# Mutating a nanobody against the TIR domain of TLR5

On the TIR domain of human Toll-like receptor 5, our nanobody covers a patch of helices and loops where charged side chains lie among aromatic rings and a proline.

Target sequence: YKYDAYLCFSSKDFTWVQNALLKHLDTQYSDQNRFNLCFEERDFVPGENRIANIQDAIWNSRKIVCLVSRHFLRDGWCLEAFSYAQGRCLSDLNSALIMVVVGSLSQYQLMKHQSIRGFVQKQQYLRWPEDLQDVGWFLHKLSQQI

Starting nanobody: EVQLLESGGGEVQPGGSLRLSCAASGFDFSQYLMSWYRQAPGKQREWVSTISIYGKPGYAESVKGRFTISRDNAKNTLYLQMSSLRAEDTAVYYCATGDGVGVYITDEEDYDYWGQGTLVTVKP

The two are predicted to dock like this:
């Protein structure tokens, strides 16, 4: 695989994703970081077909990490990428797709979205911690799943 | 006050080369996706090329392999190296930026700031 993981997130979350994840996980942000990550703002080719870029990212990545926020759930392209990643993971026993819930989203609110409903029903997701003291532990746990 | 100023346009023979520049000021250039557009006489403005904040370039099919977009964040300058120029490349070339970092900012209405343009004429 070209990438350890494709990070799928809404561009409206980019500043948060950069500060919370990329600076700590991505090798291009620091040589002390562990993972060669893929994300739209750096790695997608501007002006290319959006579905083709998403499909290429999923094909070329060992893991797919979806950062499910309110912005993600309002973004039809993020939901499409989630659905496509699920279809590709059927032969991989769904171990390639990692769902991370970000922000105050209840299981009831998550269940309203057909694209993610299967993961929500099985409680097959991680929650980003509200307490900053827990962030280090969460990053370690996420890194073990990647 | 955001300012974008294009330069480097002129007349050239078919197969020739030109390098366009866009000097930017009034904003943090390194944090903005930058694009080139062009408008031929009697036609709508069309997307030519975009470069992301990370330096990833994208091109319209009509210019792939002939044009190279680049940026120098230390000089706040966007470039377009044009080669193998054709009569159909005759247009006013504009640099532009908007308020997003995603690479799917391709509609003119997503761009808030435009230069005044520089004319490129490729002789028949």
């Amino acid at each position: 695989y070209k990438y350890d993981a494709y990070l799928c997130f809404s561009s409206k979350d980019f500043t948060w994703v950069q500060n919370a994840l990329l600076k700590h996980l991505d090798t291009q942000y620091s040589d002390q970081n562990r993972f060669n990550l893929c994300f739209e703002e750096r790695d997608f080719v501007p002006g290319e077909n959006r579905i083709a870029n998403i499909q290429d990212a999923i094909w070329n990545s060992r893991k797919i990490v979806c950062l499910v926020s309110r912005h993600f759930l309002r973004d039809g392209w993020c939901l499409e990428a989630f659905s496509y990643a699920q279809g590709r993971c059927l032969s991989d026993l769904n171990s390639a797709l990692i769902m991370v819930v970000v922000g105050s989203l209840s299981q009831y609110q998550l269940m309203k979205h057909q694209s993610i409903r299967g993961f929500v029903q099985k409680q097959q997701y991680l929650r980003w911690p509200e307490d900053l003291q827990d962030v280090g532990w969460f990053l370690h746990k996420l890194s073990q799943q990647i | 006050e955001v300012q974008l100023l294009e330069s480097g346009g002129g007349e050239v023979q078919p197969g020739g080369s030109l390098r366009l520049s866009c000097a930017a000021s009034g904003f943090d250039f390194s944090q903005y996706l930058m694009s080139w557009y062009r408008q031929a006489p009697g036609k709508q403005r069309e997307w030519v090329s975009t470069i992301s904040i990370y330096g990833k370039p994208g091109y319209a099919e009509s210019v792939k392999g002939r044009f190279t977009i680049s940026r120098d964040n230390a000089k706040n300058t966007l470039y377009l190296q044009m080669s193998s120029l054709r009569a159909e490349d005759t247009a006013v070339y504009y640099c532009a930026t908007g308020d997003g970092v995603g690479v799917y900012i391709t509609d003119e209405e997503d761009y808030d700031y435009w230069g005044q343009g520089t004319l490129v004429t490729v002789k028949p």

Numbering is sequential along each chain and follows no antibody scheme. The binder's CDR2 and CDR3 loops meet the target around F14 and along the stretch from F39 to R50, while its framework reaches target G47 and E48. Every structure and binding effect here is computed, not measured. Each round mutates the working design, meaning the best so far.

## Round 1: S52->T

What does S52->T do to the binder's affinity?

Result: Nothing meaningful; predicted affinity holds steady.

In CDR2, serine grazes target E41. Threonine, a methyl group larger, rests against target P46, and binder K56 gains a hydrogen bond to the target's D43 backbone. Serine stays.

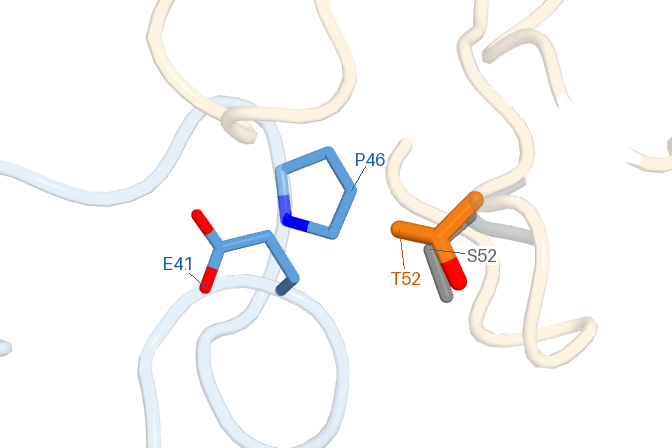
S52->T beside target E41 and P46, with the old side chain gray, the new one orange and target residues blue. These views use one predicted model apiece and draw its polar contacts as dashes; the text goes by what most predictions agree on, which may be fewer bonds.

## Round 2: G102->S

How does G102->S change affinity for the target?

Result: It probably raises it slightly, by prediction.

This CDR3 glycine only brushes target S11, E40 and E41. Serine hydrogen-bonds to E40, although binder V103 loses its backbone bond to that residue. A hydroxyl suits a carboxylate, which may explain the gain. S102 is kept.

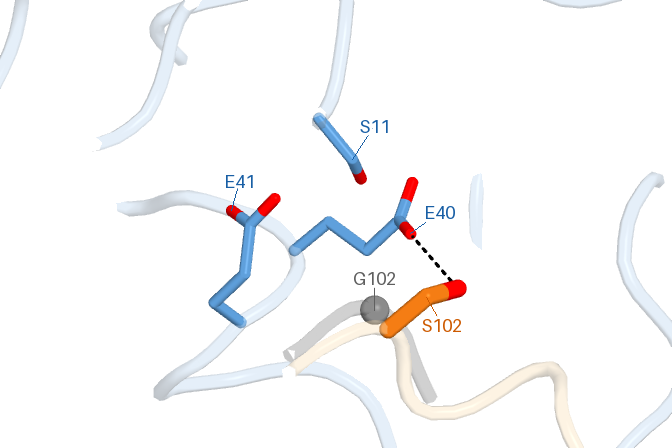
G102->S with target S11, E40 and E41.

## Round 3: V101->Y

Could V101->Y give the binder a tighter hold?

Result: No, the modelled hold stays similar.

At this CDR3 position, valine and tyrosine both lie against target F14 and E41, so the ring finds no new partner. Valine remains.

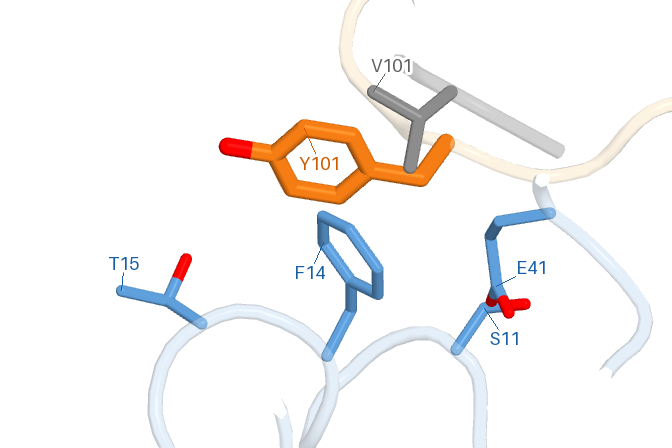
V101->Y near target S11, F14, T15 and E41.

## Round 4: I105->L

Is I105->L harmful or helpful to the complex?

Result: Slightly helpful, in the prediction.

Neither side chain makes lasting contact with the target from this CDR3 position, so the contacts do not explain the gain. L105 joins the working design.

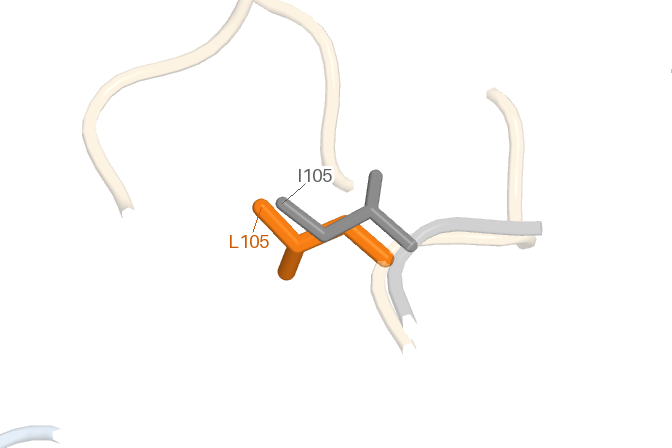
I105->L, with no target residue close enough to draw.

## Round 5: D28->T/P57->A/D99->E/S102->D

What does D28->T/P57->A/D99->E/S102->D do to affinity?

Result: It lowers predicted affinity sharply.

Beforehand, D28 in CDR1 and D99 in CDR3 have no stable target partner, P57 in CDR2 skims target V45 and P46, and S102 bonds to target E40. The mutant cannot be placed reliably, so its contacts are unknown. Aspartate at 102 might repel E40, but no mutation is isolated here. All are dropped.

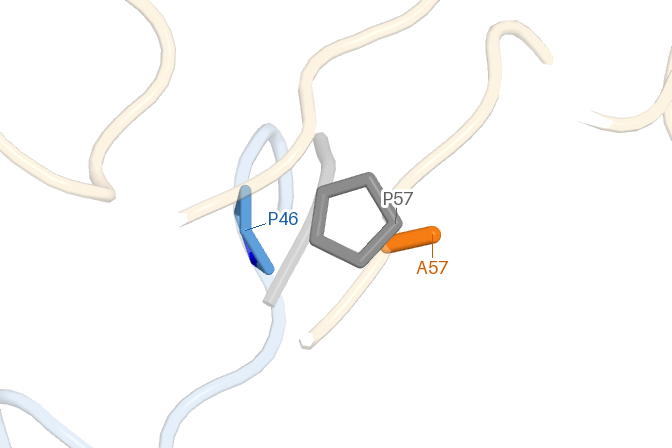
P57->A beside target P46.

## Round 6: V101->Y

How does V101->Y change affinity with binder S102 and L105 in place?

Result: It is predicted to leave it about unchanged.

Valine touches target F14 and E41, whereas tyrosine keeps only F14. Either seems an adequate partner for that ring, and the working design retains valine.

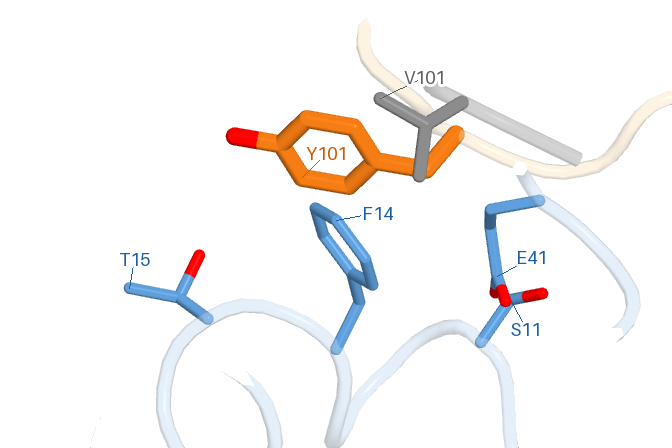
V101->Y with target S11, F14, T15 and E41.

## Round 7: S52->T

Could S52->T give the current working design a tighter hold?

Result: No, the predicted hold is looser.

Serine lightly touches target E41 and P46. Threonine settles against P46, as does binder W47, but binder K56 loses target V45 and P46, and binder Y104 loses target F44. Those losses may explain why a previously neutral mutation now costs something. It is not kept.

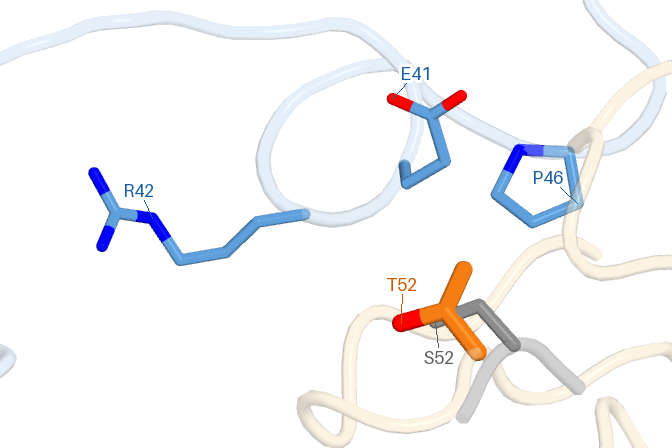
S52->T near target E41, R42 and P46.

## Round 8: S52->T/P57->A/G98->T/V101->Y

Is S52->T/P57->A/G98->T/V101->Y harmful or helpful to the complex?

Result: Helpful, with plainly better predicted binding.

T52 firms up a glancing contact with target P46, while A57 skims V45 and P46 as proline does. CDR3 position 98 still has no steady partner, and Y101 keeps target F14 but gives up E41. Binder V103 regains its backbone bond to target E40, and binder Y104 loses target F44.

Alone, T52 hurts this working design and Y101 is neutral, so the benefit presumably involves A57, T98 or the combination. All four are carried forward.

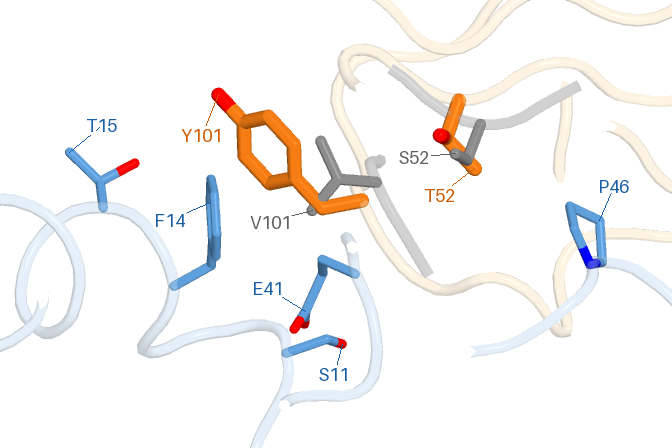
V101->Y and S52->T with target S11, F14, T15, E41 and P46.

## Round 9: Y54->M

What does Y54->M do to the binder's affinity?

Result: It greatly lowers computed affinity.

This CDR2 tyrosine nestles among target F14, F39, E41 and R42 and hydrogen-bonds to Q18 and Y29. Methionine, lacking both ring and hydroxyl, only leans on Y29 and R42. New bonds from binder Q31 to target Q18 and binder Y101 to target T15 apparently cannot compensate. Tyrosine stays.

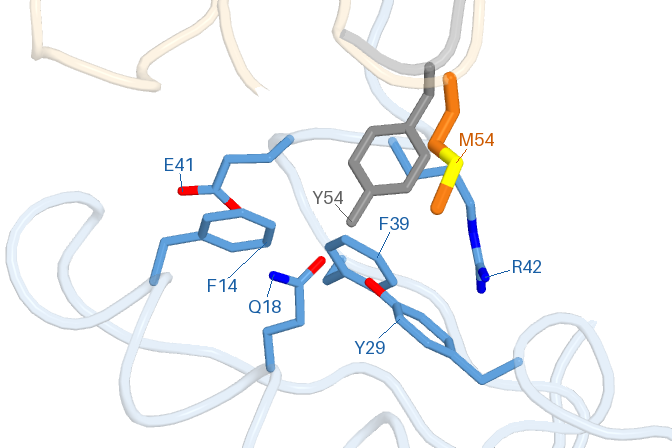
Y54->M among target F14, Q18, Y29, F39, E41 and R42.

## Round 10: S102->N

How does S102->N change affinity for the target?

Result: It is expected to lower it steeply.

Serine's hydrogen bond to target E40 gives way to faint contact with S11, E40 and R50. Binder V103 also loses its backbone bond to E40 and its contact with target F44. The larger amide probably fits poorly where a short hydroxyl sits well. Serine is retained.

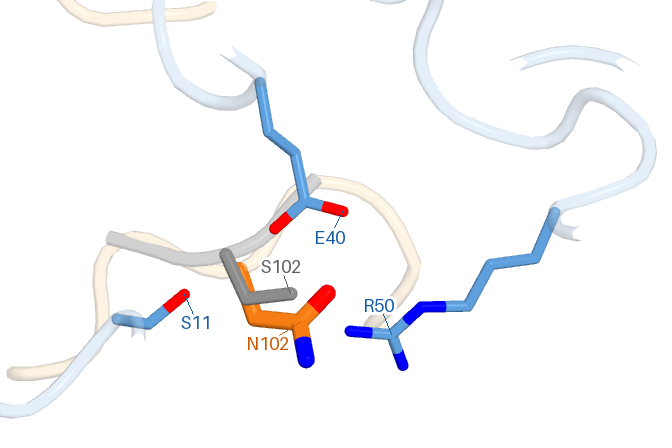
S102->N beside target S11, E40 and R50.

## Round 11: A57->P/Y101->V/V103->I/D107->N

Could A57->P/Y101->V/V103->I/D107->N tighten the binder's hold?

Result: No, the modelled hold is far looser.

Position 57 still grazes target V45 and P46, V101 touches E41 as well as F14, and CDR3 position 107 remains without a steady partner. I103 keeps valine's packing against target E40, F44 and P46 but lacks its backbone bonds to E40 and G47. Binder S102 loses its E40 bond too. Extra bulk at 103 may displace the loop, though the other mutations could contribute. None is kept.

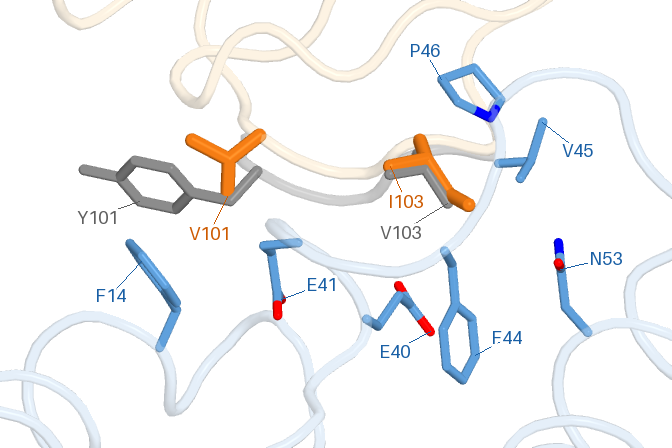
V103->I and Y101->V with target residues including F14, E40, F44 and P46.

## Round 12: T52->N/G100->Y/Y101->A/D107->G

Is T52->N/G100->Y/Y101->A/D107->G harmful or helpful to the complex?

Result: Very harmful, as predicted.

N52 trades contact with target P46 for hydrogen bonds to the E41 and R42 backbone. In CDR3, Y100 bonds to target S11 where glycine has no partner, A101 retains only a trace of the F14 contact, and position 107 stays unengaged.

Binder I53 also loses target F14, K56 loses target P46, and V103 loses its bond to target E40. The new polar contacts seem a poor exchange, and the set is discarded.

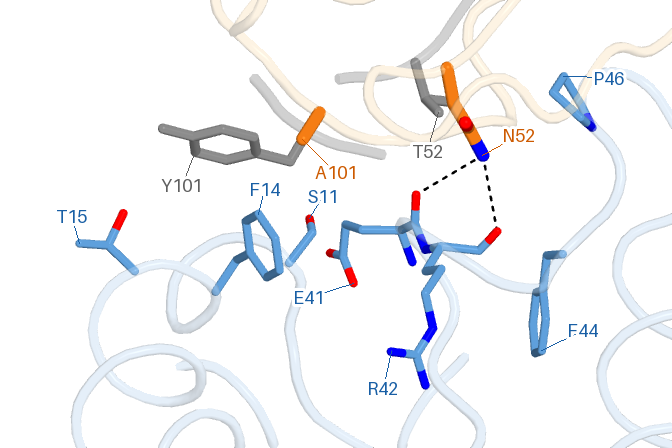
T52->N and Y101->A with target residues including F14, E41, R42 and P46.

## Round 13: V103->F

What does V103->F do to affinity?

Result: It lowers predicted affinity drastically.

Valine fits against target E40, F44 and P46, with backbone bonds to E40 and G47. With phenylalanine, no dependable binding arrangement emerges, plausibly because the ring is too large for this space. Valine stays.

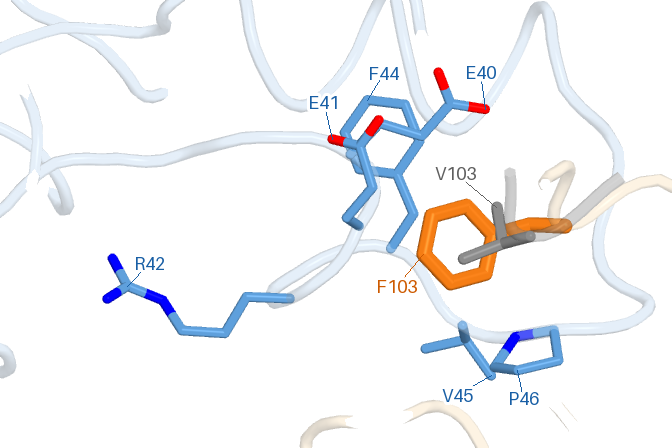
V103->F near target E40, E41, R42, F44, V45 and P46.

## Round 14: G58->M

How does G58->M change affinity for the target?

Result: The prediction is a large drop.

This CDR2 glycine just reaches target V45 and P46. The mutant's placement is uncertain, so contacts cannot settle the cause. There may be no room for methionine, or the loop may need glycine's backbone freedom. Glycine remains.

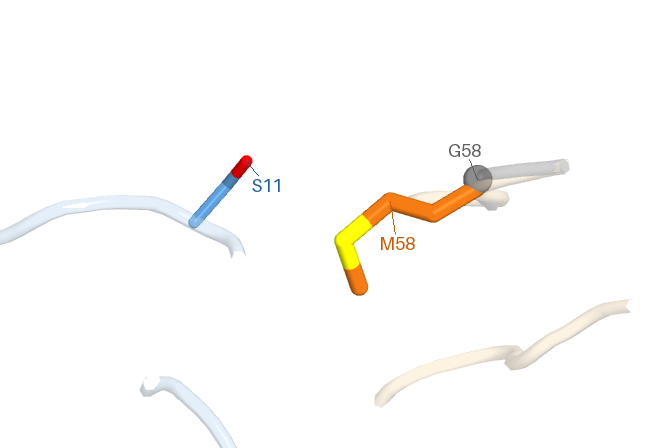
G58->M with target S11, the old binder laid onto the new pose.

## Round 15: Y101->A

Could Y101->A give the binder a tighter hold?

Result: No, the computed hold is looser.

Alanine keeps contact with target F14 and adds E41, while binder K56 loses target P46. Since valine and tyrosine perform alike in earlier rounds, alanine may simply bury too little surface. Tyrosine is retained.

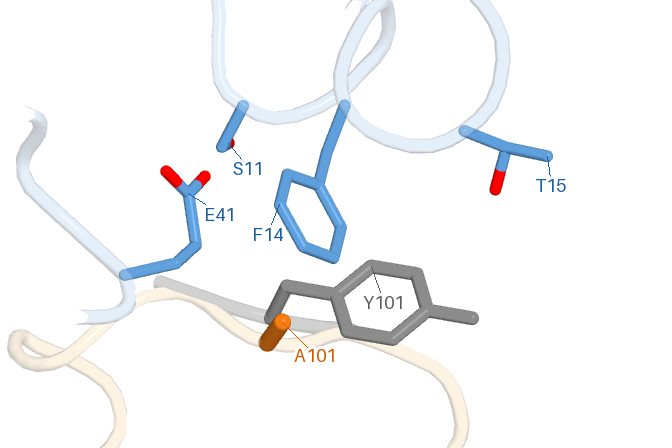
Y101->A beside target S11, F14, T15 and E41.

## The final design

The best design carries S52->T/P57->A/G98->T/V101->Y/G102->S/I105->L. It is predicted to bind far better than the starting nanobody, and its interface is modelled with confidence.

Final sequence: EVQLLESGGGEVQPGGSLRLSCAASGFDFSQYLMSWYRQAPGKQREWVSTITIYGKAGYAESVKGRFTISRDNAKNTLYLQMSSLRAEDTAVYYCATTDGYSVYLTDEEDYDYWGQGTLVTVKP

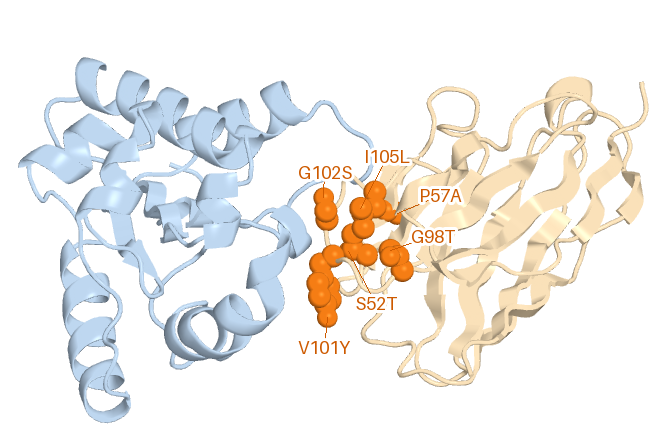
The final complex, with the target pale blue, the binder pale orange and the mutated side chains as orange spheres.

## What this target wants

In CDR2, the predictions favor tyrosine at 54, offering a ring to the pocket around target F14 and F39 and hydrogen bonds to Q18 and Y29. Binder I53 and position 101 also cover F14, and 101 does well with valine or tyrosine, less well with alanine.

In CDR3, they favor a small hydroxyl at 102 for target E40 and a compact valine at 103, whose backbone bonds to target E40 and G47. Binder Y104 extends the interface to target R50 and N53.

Binder T50, T52 and K56 gather around target P46, although T52 is favored only in the company of A57, T98 and Y101. Framework W47 meets target G47, and framework K64 forms a salt bridge with target E48; neither is varied here.

The predictions argue against methionine at binder 54 or 58, asparagine at 102 and phenylalanine at 103. Aspartate at 102 and isoleucine at 103 are also suspect, though tested only in combinations. Overall, they favor preserving the close fit around target F14, E40 and P46 over adding hydrogen bonds at its expense.